Scientist: The target is a Pseudomonas phage tail assembly chaperone: MAKFTIAQDPTFTKKVKIPRIGRDPVEVGFTFKYRTQSEVADLISKWGKRRQEVAEKVGEPELVETVRARLDLEGSELLEIVEAWEFDDELCHASAVALCESVQGLFARISADYFDALKAERLGN

The starting design is an 83-residue minibinder: NKEIKIIIYKLIFMGDGLSWDEILELSKAPNPVDLLKAIIARLEEELKKDNNWAIGYQRKNSIKFFKKELKKYEKKEKKKKKK

Predicted complex (target, then binder):
């Protein structure tokens, strides 16, 4: 009989629905990094602190500079939760930014899917 | 208005999940205090929909940020009225 442990697997997979312009959405497999509740709290605190620090520095930037700064941040945050994906593109900061830029609000949707998957009733999806 | 523009740029950065249409509607506010009140109200509506504590915490952080901004602009308006 196999021995059971409290520790969860270090990653889990989930299909994420990616919208496409003028085409049907596709479901793309993501390998996400598992986090405990304490680790999620640390991550969310880190994200909030960094976002606030950048937002406090916003003076009179050009609109495009603000949008680019947001996307660069989203790309970094995406890399903190994704270990691998089924896109042909190599997973790196540049491709993570490109993904977030490709569809407005996509990072918010992916991160919501990630945090929802970490709830106990959804881990086996 | 320069102050409106700056607040909108902060919203673009801090306002996860808000669409361009929502941001444009908010940008019609006549002054910074009214804008910040509208932003906070909109974010609080989103918080009521959240089922996930991590997403809710991110939303609460954004609300806290804009409440600090509102307090700053309310002080500015009180100083203007005393002149």
């Amino acid at each position: 009989m196999a021995k059971f442990t409290i520790a969860q697997d270090p990653t889990f997979t989930k299909k994420v629905k990616i919208p496409r312009i003028g085409r049907d959405p596709v479901e793309v497999g993501f390998t996400f990094k598992y986090r405990t509740q304490s680790e999620v709290a640390d991550l969310i605190s880190k994200w909030g602190k960094r976002r606030q620090e950048v937002a406090e520095k916003v003076g009179e930037p050009e609109l495009v500079e603000t949008v680019r700064a947001r996307l660069d941040l989203e790309g970094s945050e995406l890399l903190e939760i994704v270990e691998a994906w089924e896109f042909d593109d190599e997973l790196c900061h540049a491709s993570a930014v490109a993904l977030c830029e490709s569809v407005q609000g996509l990072f918010a949707r992916i991160s919501a899917d990630y945090f929802d998957a970490l709830k106990a009733e959804r881990l086996g999806n | 208005n320069k102050e409106i523009k700056i607040i909108i740029y902060k919203l673009i950065f801090m306002g996860d999940g808000l669409s361009w249409d929502e941001i444009l509607e908010l940008s019609k506010a006549p002054n910074p205090v009214d804008l910040l009140k509208a932003i906070i109200a909109r974010l609080e509506e989103e918080l009521k929909k959240d089922n996930n504590w991590a997403i809710g915490y991110q939303r609460k952080n954004s609300i806290k940020f804009f409440k600090k901004e509102l307090k700053k602009y309310e002080k500015k308006e009180k100083k203007k009225k005393k002149k």

How does it sit?

Colleague: Every structure and binding verdict here comes from computation, not experiment. The binder's first helix lays Y9, I12, F13 and M14 across the target's R51 to R70 stretch. Its fourth helix covers target V40, I44 and Q52, and its loop residue N52 hydrogen-bonds to target D116 and the F115 backbone.

Scientist: S19A+N52H changes that asparagine and a serine grazing target Q104. Would it be a gain or a loss for binding?

Colleague: A predicted loss. H52 still bonds to target D116 but drops the F115 backbone bond, which may matter, though neither swap is isolated.

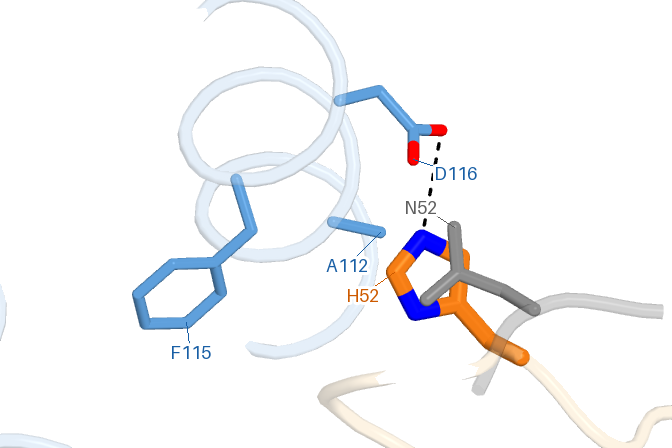
N52H by target A112, F115 and D116, with the old binder overlaid on the new pose, old side chain gray, new orange and target blue. Throughout, dashed lines are the polar contacts of just the one model drawn; the text goes by what most predictions agree on, which may be fewer bonds.

Scientist: M14L+N52F changes N52 again, plus a methionine against target R51, Q52 and A55. What does it do to affinity?

Colleague: Lowers it, in the model. Leucine keeps methionine's partners, while phenylalanine reaches target D116 and K119 without hydrogen bonding, making it the likelier cause.

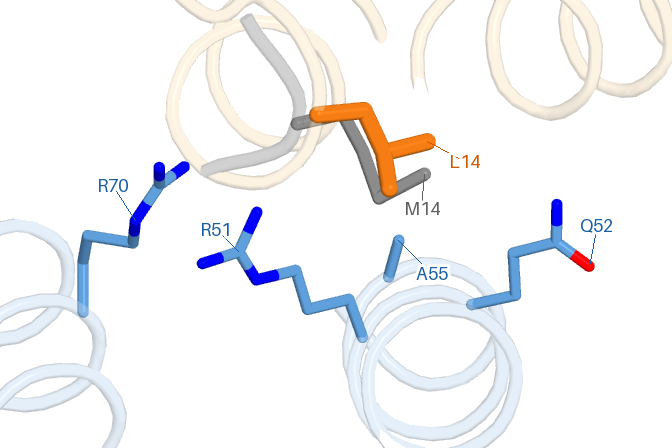
M14L beside target R51, Q52, A55 and R70.

Scientist: I'm considering ordering D16K+E74K. Loop residue D16 forms salt bridges with target R51 and R70; the binder's E74 has no steady partner. Better or worse?

Colleague: Better, as predicted, so it becomes the incumbent. K16 touches target F107. Removing an aspartate near the target's own E74 may relieve repulsion, but either swap could contribute.

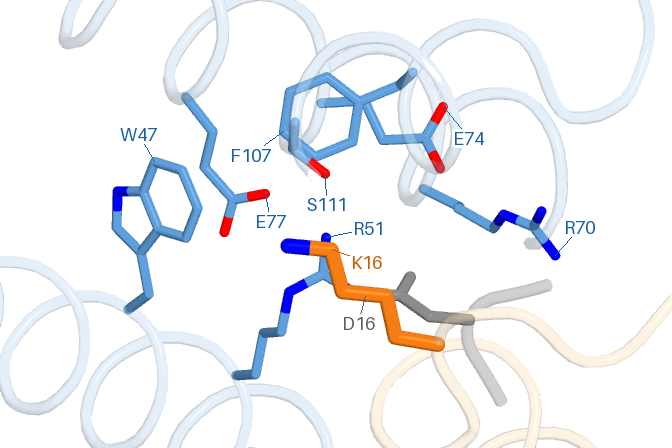
D16K among target R51, R70, E74, E77 and F107.

Scientist: Binder F13 touches target V54, T66, A69 and R70, and F65 meets target Q52, A55 and E56. Is F13Y+F65W a gain or a loss?

Colleague: Neither, by prediction, so the incumbent stays. Tyrosine adds target V58 and L73, but the fourth helix loses contacts with E56 and I44, perhaps cancelling any benefit.

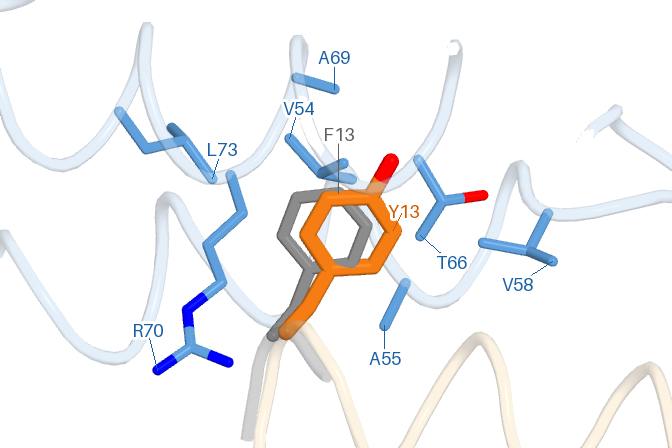
F13Y among target V54, V58, T66, R70 and L73.

Scientist: Tell me what K10L+K16W does to affinity. Those lysines touch target A55 and F107, respectively.

Colleague: It lowers predicted affinity sharply. L10 keeps its partner, while W16 lies against target W47 and R51. Binder N52 loses target F115, so the added bulk may shift the pose.

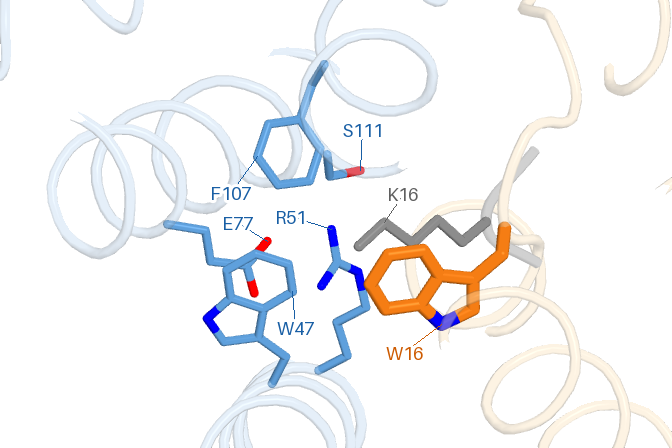
K16W near target W47, R51, E77 and F107.

Scientist: Binder I6 skims target V58 and G59, and I55 rests against target A112. Would I6M+I55A bind better or worse?

Colleague: Far worse, the model says. M6 meets target G59, but the new alanine has no steady contact and the bond to target F115 disappears. The isoleucine at 55 may brace that end.

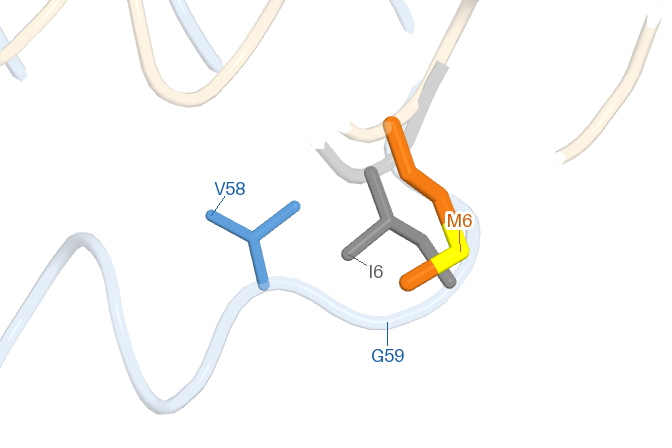
I6M beside target V58 and G59.

Scientist: N51Q+F65M changes a loop residue bonded through backbone to target K119, and the ring over target Q52, A55 and E56. Gain or loss?

Colleague: A computed loss. The bond survives, but methionine makes no lasting contact, suggesting that this helix face suits a broad ring.

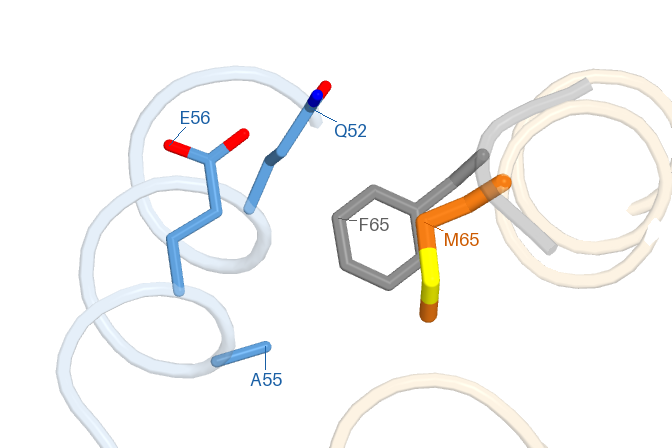
F65M near target Q52, A55 and E56.

Scientist: Neither A38, in the binder's third helix, nor N61, in its fourth, steadily touches the target. What does A38G+N61F do to affinity?

Colleague: Raises it, by prediction, and both swaps carry forward. F61 covers target G48 and Q52. Having no side chain, G48 plausibly leaves room for a flat ring, though A38G's share is unknown.

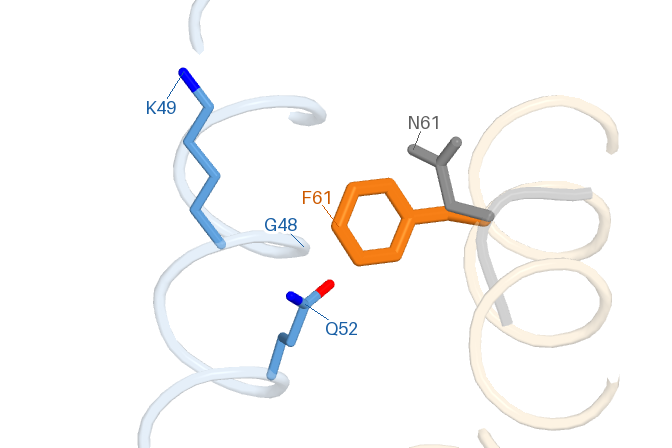
N61F beside target G48, K49 and Q52.

Scientist: F13W+K16A alters the ring lodged between target V54 and R70, and the lysine on target F107. Better or worse than the incumbent?

Colleague: Predicted binding is far worse. A16 loses contact, and although W13 reaches target R51, binder Y9 leaves target V58 and T66. Crowding or the missing lysine could be responsible.

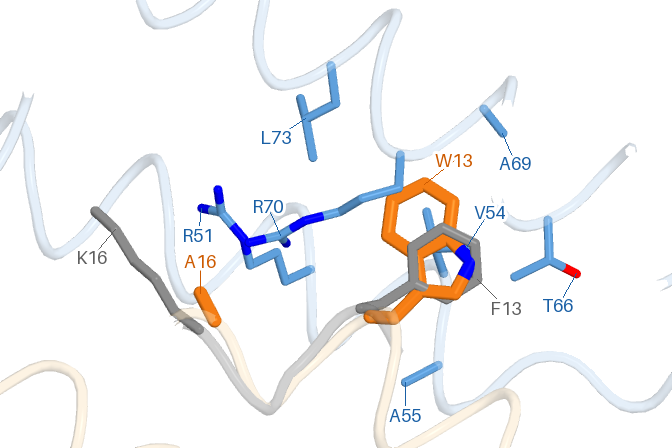
F13W+K16A with target R51, V54, A69, R70 and L73.

Scientist: Binder Q58, in the fourth helix, leans on target I44. Would Q58L be a gain or a loss?

Colleague: A large predicted loss. Leucine touches target I44 and W47, while binder W53 leaves I44. The contacts don't explain so steep a drop.

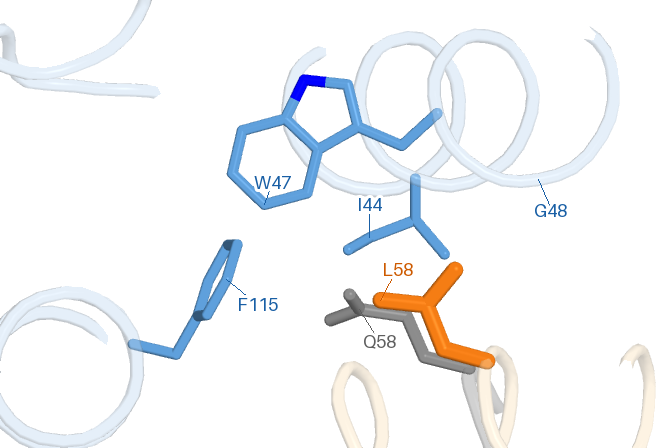
Q58L near target I44, W47, G48 and F115.

Scientist: F61W+F65M replaces the rings spanning target G48, Q52 and A55. What happens to affinity?

Colleague: It falls steeply in the model. W61 trades target Q52 for K49, and M65 keeps only Q52. The phenylalanines seem to fit this surface more closely.

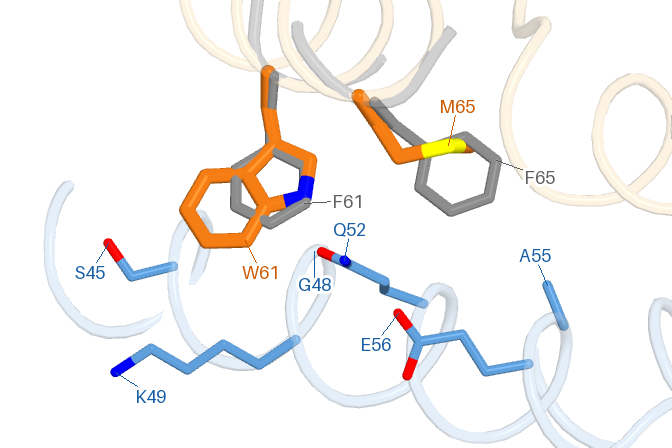
F61W+F65M along target G48, K49, Q52 and A55.

Scientist: Suppose I order I12S, replacing a first-helix isoleucine against target T66 and R70. Better or worse?

Colleague: About the same predicted binding, so it isn't kept. Serine only brushes those residues, but a new backbone hydrogen bond between binder L18 and target R70 may compensate.

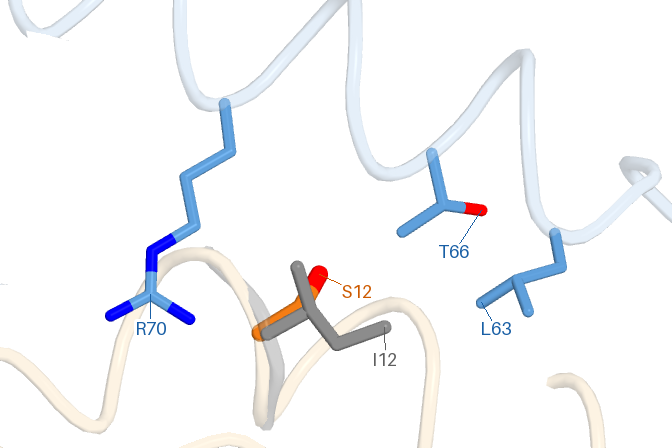
I12S near target L63, T66 and R70.

Scientist: Binder L18 has no steady partner, while A54 nestles against target I44 and F115. Is L18A+A54L a gain or a loss?

Colleague: A heavy loss, as modelled. L54 meets target V40 instead, and neighbouring W53 loses target V40, A41 and I44. Leucine probably wedges apart a close fit.

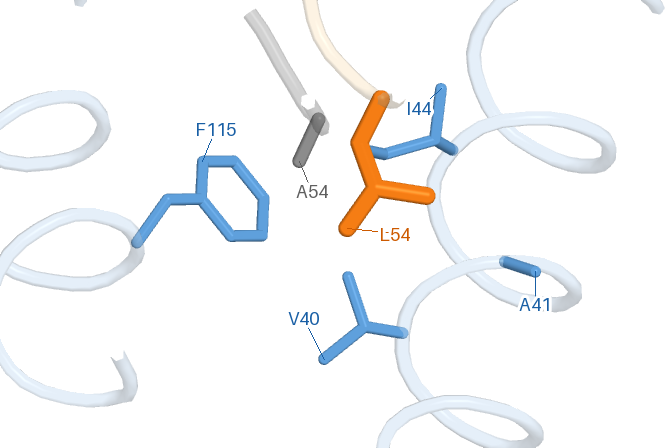
A54L among target V40, A41, I44 and F115.

Scientist: What does Q58M+F61M do to affinity? The glutamine touches target I44, the ring target G48 and Q52.

Colleague: Expected affinity drops. M58 adds target F115, but M61 gives up Q52. Losing either the ring or glutamine's polar tip could account for it.

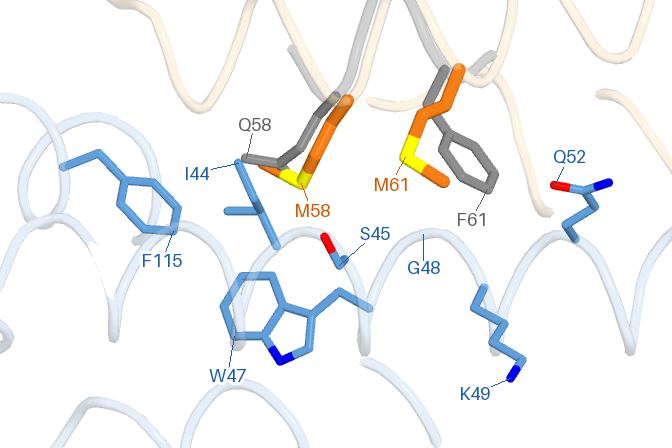
Q58M+F61M near target I44, G48, Q52 and F115.

Scientist: Binder F13 now touches target V54, A55, V58, T66, A69, R70 and L73. Would F13I bind better or worse?

Colleague: Better; predicted binding improves, making this the incumbent. Isoleucine gives up target V58 and T66 but gains packing and a backbone hydrogen bond with R51. Binder Y9 also bonds to the target's V54 backbone. A compact side chain may let the helix settle closer.

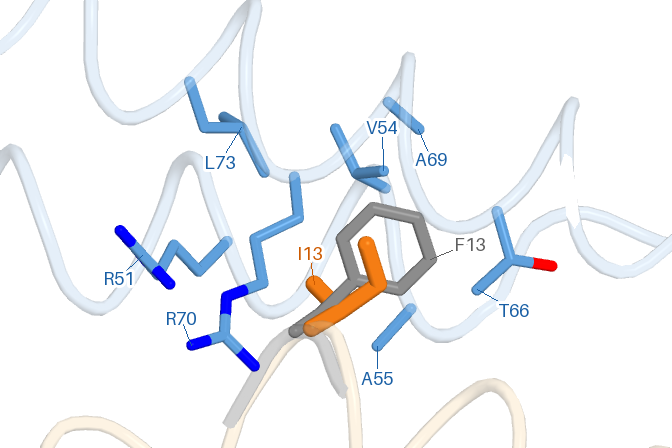
F13I among target R51, V54, A55, A69, R70 and L73.

Scientist: N52W+F61S replaces the asparagine bonded to target F115 and D116, and the ring on target G48 and Q52. Gain or loss?

Colleague: A large computed loss. W52 touches target F115 and K119 without those bonds, S61 has no steady contact, and binder N51, A54 and I55 lose partners. Both patches probably suffer.

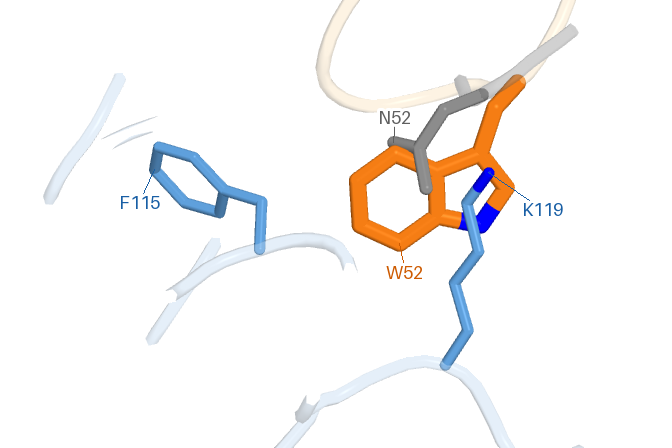
N52W by target F115 and K119, with the old binder overlaid on the new pose.

Scientist: Binder Y9 bonds to target V54 and touches A55, P61 and T66; binder N51 bonds to target K119. Tell me what Y9L+N51L does to affinity.

Colleague: Lowers it, by prediction. L9 lies against target V58, P61, L63 and T66, but both positions lose their hydrogen bonds, a possible cause.

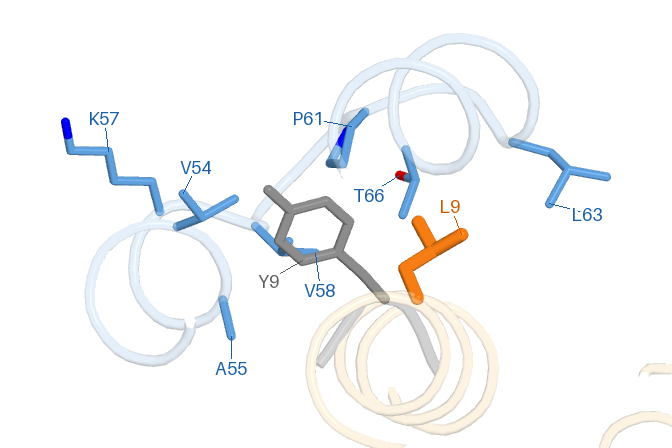
Y9L near target V54, V58, P61, L63 and T66.

Scientist: And if I order Y9A+N51D, starting from those same contacts? Better or worse?

Colleague: Neither; modelled binding is about the same, and the incumbent stays. A9 touches target V58 and P61, while D51 keeps the K119 bond despite the like charge of target D116. So tyrosine looks dispensable, and the previous loss may owe more to N51L.

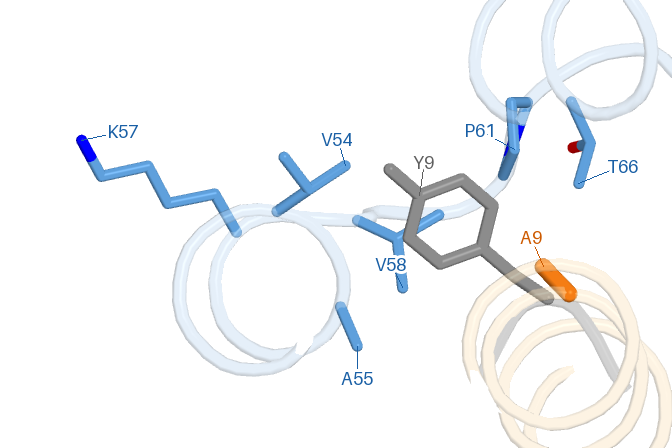
Y9A near target V54, V58, P61 and T66.

Scientist: Which design comes out best overall?

Colleague: The one carrying F13I+D16K+A38G+N61F+E74K, predicted to bind far better than the start, with a confidently modelled interface: NKEIKIIIYKLIIMGKGLSWDEILELSKAPNPVDLLKGIIARLEEELKKDNNWAIGYQRKFSIKFFKKELKKYKKKEKKKKKK

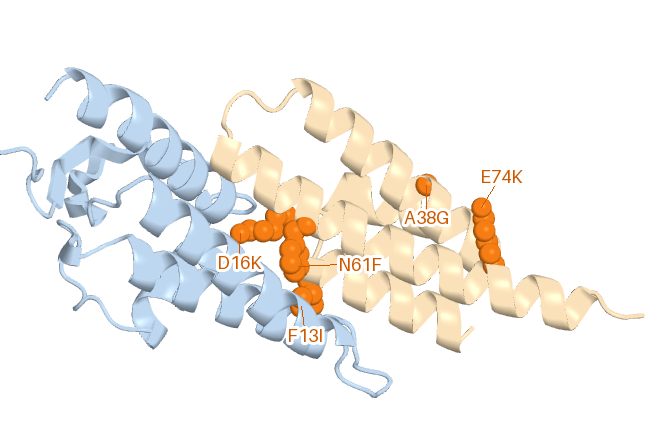
The final complex, target pale blue and binder pale orange, with side chains that differ from the start as orange spheres.

Scientist: What does this target want from a binder?

Colleague: The predictions favor a compact hydrophobic residue at binder position 13, between the target helices bearing V54 and R70; isoleucine there is the only gain isolated by a single swap. From paired swaps, they favor phenylalanines at 61 and 65 along target G48 to E56, and lysine at 16, which in the final model forms a salt bridge with target E77 despite lying against R51.

Around target I44 and F115, they favor keeping the binder's hydrogen-bonding N52, small A54, hydrophobic I55 and polar Q58, along with the backbone bond from position 51. Positions 9 and 12 appear to tolerate smaller residues. The predictions argue against rings at 52, bulk at 54, methionine at 65 and tryptophan at 13, 16 or 61, although each came with a second swap. Leucine at 58 is a large predicted loss by itself.